# Mutating a minibinder against a DUF433 protein

The target was a DUF433 domain-containing protein from Planctomycetota.

Target sequence: MASVAYAHITIDERGEPIISGTRTRVRMLVLDRLAHGWDVDEIHRNHPHLTLGQIHSALAYYYDHQVEIDRDIERRLNRVDALRAAQEESPGRRKLRERGLLP

Starting binder sequence: MSKKEQERIKLLKAIEKLFEEMGIDDPDPPEVEEKVESIEKKFLIFIEADEDAFLEYLKEKTKDPEELFKIFKRAKEIVNQ

Folding the sequences together gives this model.
Amino acid sequence: MASVAYAHITIDERGEPIISGTRTRVRMLVLDRLAHGWDVDEIHRNHPHLTLGQIHSALAYYYDHQVEIDRDIERRLNRVDALRAAQEESPGRRKLRERGLLP
Amino acid sequence: MSKKEQERIKLLKAIEKLFEEMGIDDPDPPEVEEKVESIEKKFLIFIEADEDAFLEYLKEKTKDPEELFKIFKRAKEIVNQ
């Protein structure tokens, strides 16, 4: 209620900004723009369950919290990098390669 | 932005989409880490693997392999965009 500064945006129990009534995080739309350079209409085509108002509110929220959200994205990118690196040496990955399931 | 950085971002987007579809809350909190890490590790293998062989592998490892496989295929499309 008083904590909602943006229409369509809710902070979940873990502190994540989400589009209210959906499971779509604000971060997802930011990743759309970072990965593909999508504008609002392109984002809308790829999220037909969202309205243009929801998308605009999410992007406005992002720009008002850009430093924090960008830092969170970088942390998550680094975590995925670490997972990939750990898997390259894993016994499980070697076993799958031996079975012909990996190149 | 470099091509390498775009690929990193697409992979993260795919993982986030995967968890959105599965109804999994934010995978970052430590208390869900082990279960979420198992799914992330399987997905990282899937994007490189032969798909039919991976489905057989999932039948050995998970309770509902066909549904997970469908979700993995949709998320993999993001990696290849």

Every structure and outcome described here was predicted by computer rather than measured.

## 1. I24F and F54W

The binder's loop residue I24 only grazed target R25, as F54 in helix 3 did target L101. With larger aromatics at both positions, the variant performed in silico much like the starting design, which remained the template for further mutations. Both contacts stayed marginal. Binder D26 and D28 lost salt bridges to the target's R75/R76 patch, suggesting these were dispensable.

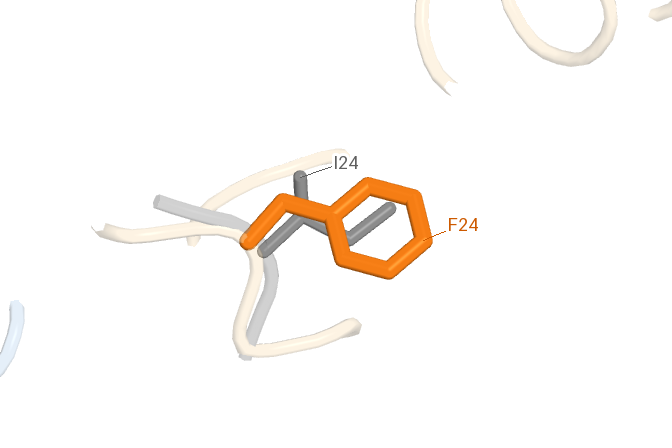
I24F, with the old side chain gray and the new one orange; target residues, blue in other close-ups, are too distant to appear. The close-ups each come from a single predicted structure, whose polar contacts are dashed; some don't hold up in repeat predictions, and the text doesn't count them.

## 2. P27A and D28M

In the same loop, P27 brushed target R76 and R79, while D28 formed salt bridges with target R75 and R76 near the like-charged D72. Predicted binding was essentially unchanged, so the template stayed. A27 rested against target R14 and M28 found no stable partner, again suggesting that the D28 bridges added little.

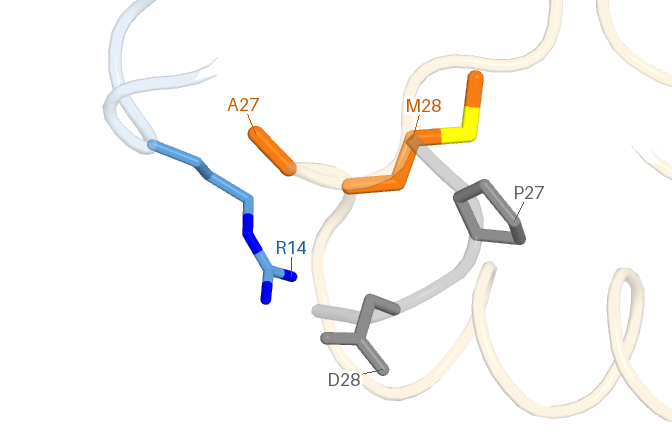
D28M and P27A beside target R14, with the old binder overlaid on the new pose.

## 3. L11Y and E37D

L11 in helix 1 lay against target V80 and R84, and E37 in helix 2 against target L83. The variant tied with the template in silico and was set aside. Y11 kept only the R84 contact, and the shorter D37 lost L83. A new salt bridge from binder E7 to target R84 may have compensated.

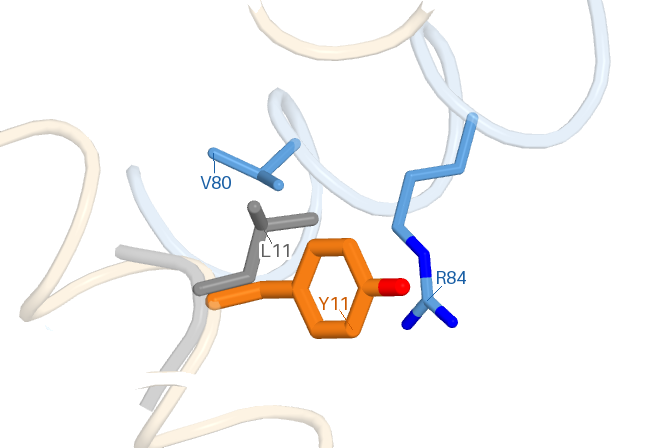
L11Y with target V80 and R84.

## 4. D26T and E40P

Loop residue D26 paired with target R76 and touched target E16; E40 in helix 2 paired with target R79 and touched L83. These mutations were predicted to weaken binding greatly. The binder could not be placed reliably, leaving no contacts to interpret, though proline may have disrupted helix 2.

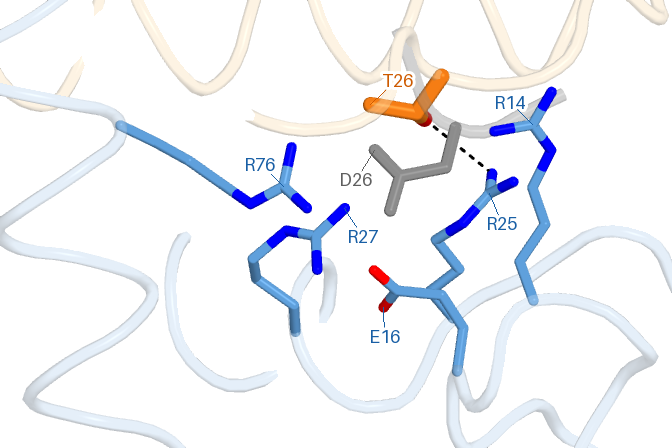
D26T with target R14, E16, R25, R27 and R76.

## 5. E16D and G23I

The binder's E16, in helix 1, bridged target R27 and R76, while loop residue G23 skimmed target R23. The variant underperformed badly in silico. D16 reached only R27, and I23 just brushed target R14. Aspartate may have been too short to span both arginines, or the loop may have needed glycine's flexibility.

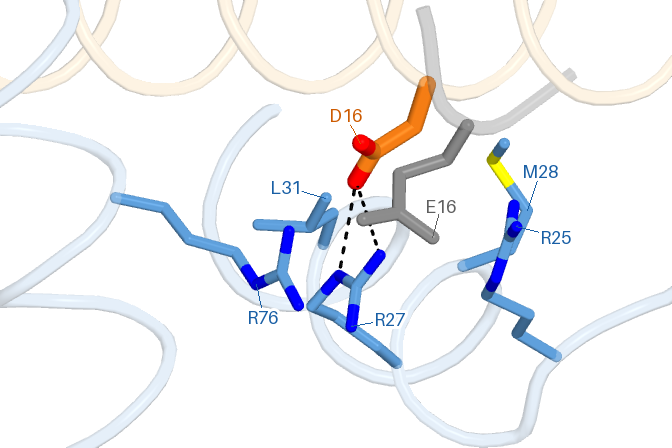
E16D with target R25, R27, M28, L31 and R76.

## 6. E31I and L44K

E31 in the loop had no lasting target contact, whereas L44 in helix 2 nestled against target L83 and R84. Predicted binding became much weaker. The binder shifted, I31 remained unengaged and K44 merely grazed target Q87. Lysine probably suited neither the hydrophobic L83 nor the positive R84.

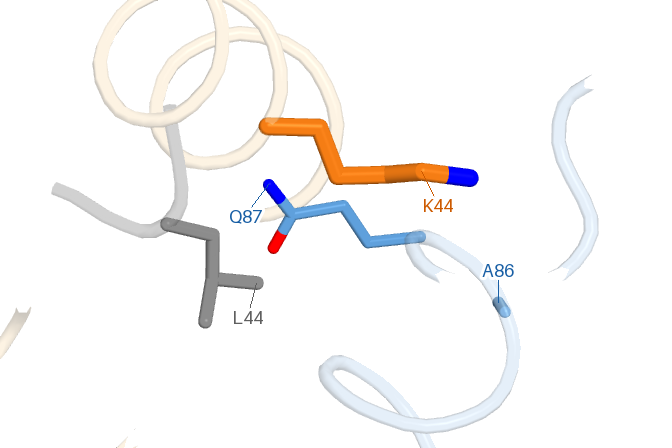
L44K near target A86 and Q87, with the old binder overlaid on the new pose.

## 7. R8H and K13R

In helix 1, R8 touched target L77, hydrogen-bonded to N78 and formed a salt bridge with D81. K13 paired with target D32 and contacted M28, L31 and H36. The variant was predicted to bind far more weakly.

R13 kept most of lysine's partners. H8 hydrogen-bonded to target D81 and the L77 backbone, but lacked the salt bridge and N78 bond. The shorter, mostly neutral histidine was the likelier cause, although neither mutation was tested alone.

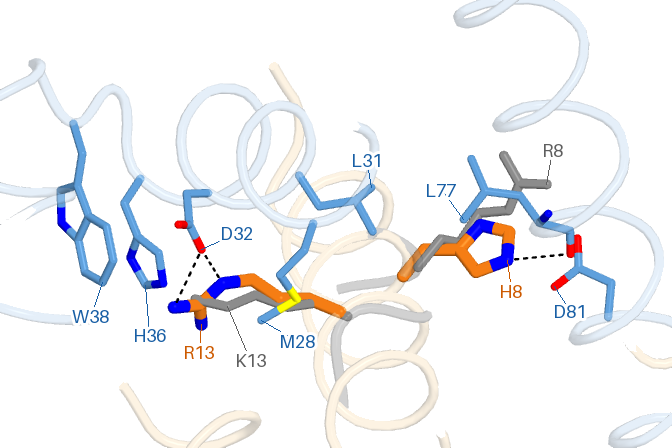
K13R and R8H with target M28, L31, D32, H36, W38, L77 and D81.

## 8. D26L and F54K

Binder D26 sat against target E16 and bridged to R76, while F54 lay at the fringe of target L101. In silico, the variant underperformed by a wide margin. L26 only skimmed target R14 and R25, and K54 had no stable partner. Removing an acid amid arginines may have hurt, as may losing an aromatic that supported the binder's fold.

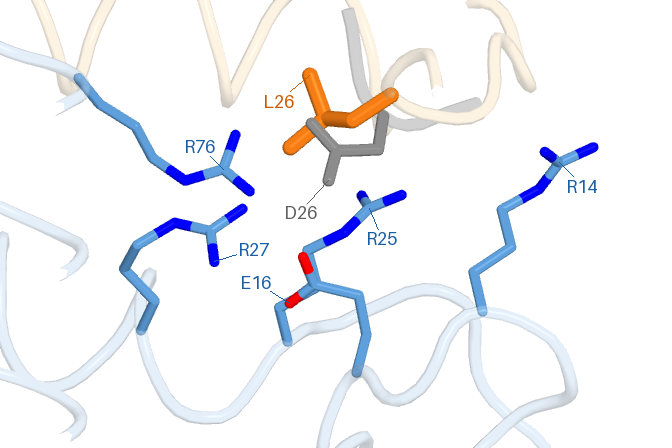
D26L with target R14, E16, R25, R27 and R76.

## 9. I45L and K61Q

I45 in helix 2 contacted target Q87, L96 and L102; K61 in helix 3 made no consistent contact. This variant was predicted to bind more tightly and became the template, carrying both mutations forward.

L45 kept target Q87 and L96 but exchanged L102 for R93, while Q61 stayed off the interface. Leucine may have fitted this patch better, and it favors helices more than isoleucine does, but an indirect contribution from Q61 could not be excluded.

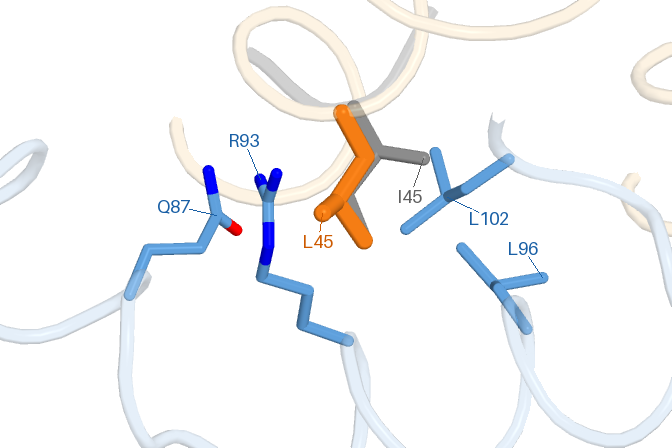
I45L with target Q87, R93, L96 and L102.

## 10. R8G and E20K

Binder R8 still engaged target L77, N78 and D81, and E20, further along helix 1, touched target R23 and hydrogen-bonded to T24. The pair was predicted to weaken binding. K20 retained both partners, but G8 was left barely reaching L77. Losing the arginine, and gaining a helix-loosening glycine, offered the simplest explanation.

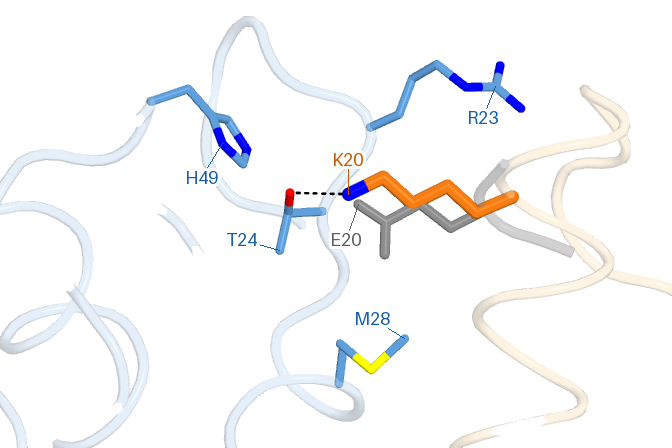
E20K with target R23, T24, M28 and H49.

## 11. L12W and E37Y

L12 in helix 1 was tucked among target L31, R76 and L77. In this template, E37 paired with target R79 as well as touching L83. The variant severely underperformed in silico, and no trustworthy bound arrangement emerged. Since position 37 had tolerated aspartate, overcrowding by W12 seemed plausible, though tyrosine could also have interfered.

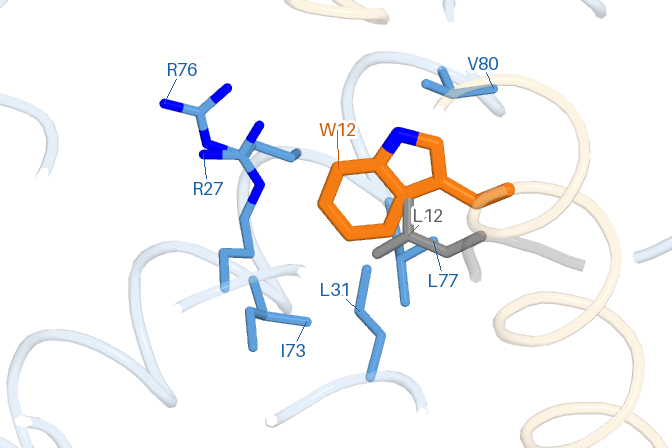
L12W with target R27, L31, I73, R76, L77 and V80.

## 12. R8H and L12M

These helix 1 neighbors shared target L77, with R8 also holding target N78 and D81, and L12 meeting target L31 and R76. Much weaker binding was predicted. M12 preserved leucine's contacts, whereas H8 again made hydrogen bonds but no salt bridge. A second large loss involving R8H strengthened the case for arginine, without clearing methionine.

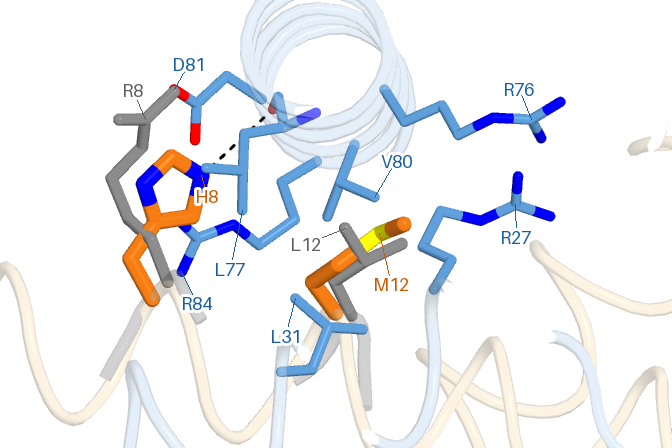
L12M and R8H with target R27, L31, R76, L77, V80, D81 and R84.

## 13. L44N and E60P

Binder L44 covered target L83 and R84, and E60 in helix 3 formed a salt bridge with target R99. Together the mutations were predicted to weaken binding sharply. N44 only brushed target R84 and Q87, and P60 lost the bridge. Reduced hydrophobic packing, the missing charge and a proline-distorted helix could each have contributed.

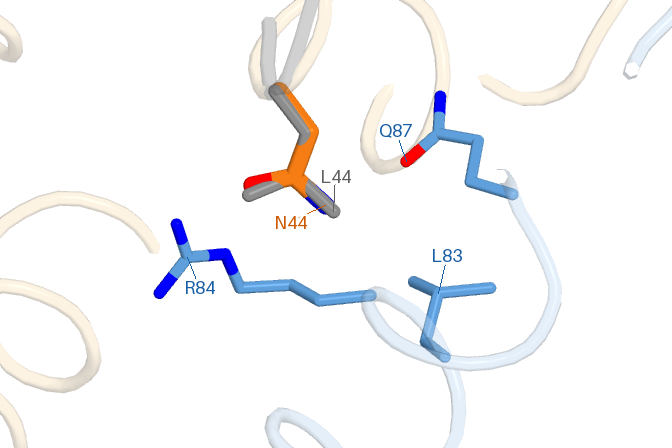
N44 replacing leucine (L44N) near target L83, R84 and Q87.

## 14. E40N and L44W

Both helix 2 residues leaned on target L83, with E40 also pairing with target R79 and L44 touching target R84. The variant was predicted to bind much more weakly. N40 lost the salt bridge and scarcely reached L83, while W44 lay against target R84 and Q87. Extra bulk apparently could not replace the grip on L83 and R79.

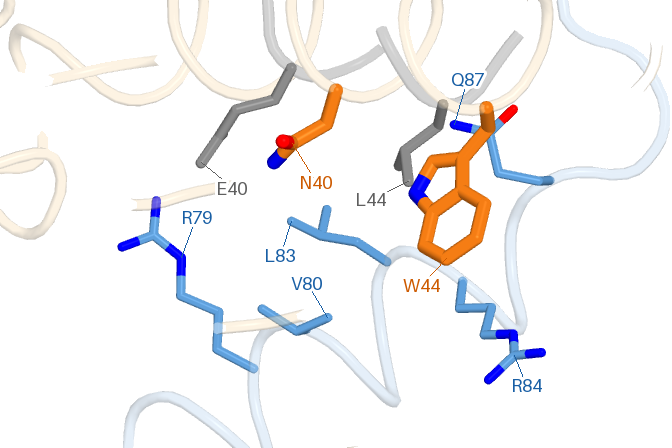
L44W and E40N with target R79, V80, L83, R84 and Q87.

## 15. Q6L and P29D

Q6 in helix 1 grazed target A35, and loop residue P29 had no stable contact in this template. The variant outperformed the template in silico and replaced it.

L6 packed against target A35, and D29 formed a salt bridge with target R14. Binder K10 also met A35, and D25 engaged target R23 and R25, while E20 let go of target R23 and T24. Better hydrophobic coverage, a more acidic loop facing arginines, or both could explain the gain.

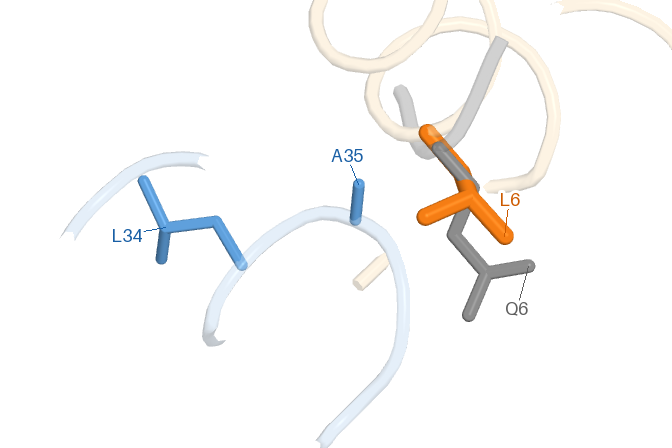
Q6L with target L34 and A35.

## 16. L6P and D26P

Binder L6 rested on target A35, and D26 now bridged target R14 and R25, close to the acidic D12 and E13. The two prolines were predicted to weaken binding. P6 hardly reached A35, and P26 only skimmed the arginines. Lost packing and salt bridges probably mattered, perhaps alongside strain in helix 1.

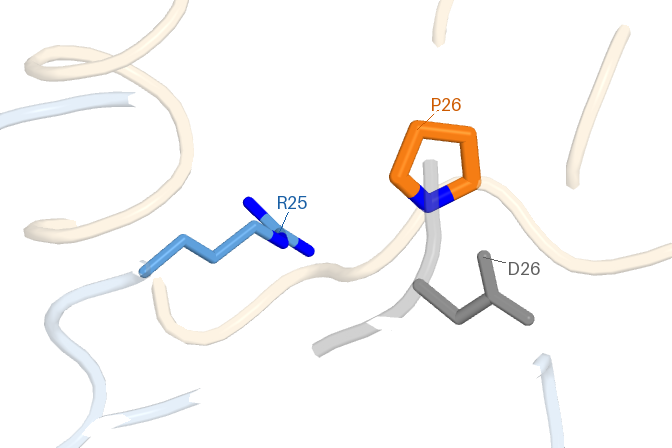
D26P near target R25, with the old binder overlaid on the new pose.

## What this target wants from a binder

The best design was variant 15, carrying Q6L, P29D, I45L and K61Q. It was predicted to bind far more tightly than the starting binder.

Final sequence: MSKKELERIKLLKAIEKLFEEMGIDDPDDPEVEEKVESIEKKFLLFIEADEDAFLEYLKEQTKDPEELFKIFKRAKEIVNQ

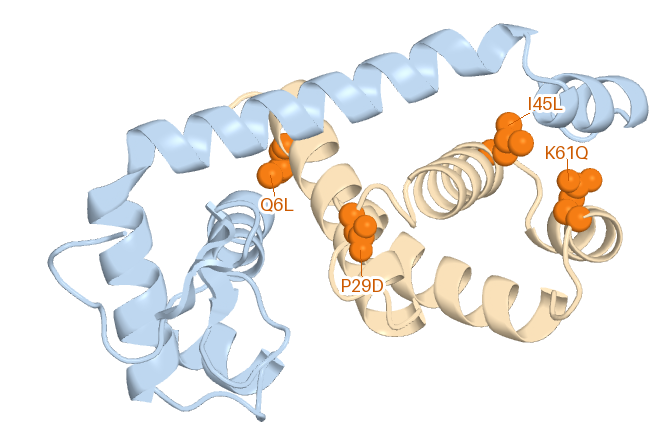
The final complex, with the target pale blue, the binder pale orange and the mutated side chains as orange spheres.

Because mutations came in pairs, preferences at individual positions remained inferences. In binder helix 1, the predictions favored arginine at 8 to reach target N78 and D81, leucine at 12 between target L31 and L77, and glutamate at 16 facing target R27. The best design also had leucine at 6 against target A35 and kept lysine at 13 beside target D32.

In helix 2, they favored leucine at 44 against target L83 and R84, leucine at 45 against target R93 and L96, and glutamate at 40 opposite target R79. In the loop, acids at 26 and 29 suited the target's R14/R25 patch, while the acid at 28 appeared optional.

The predictions argued against shortening binder R8, removing the charge at 26, putting tryptophan at 12 or 44, making position 44 polar, or introducing proline into the helices.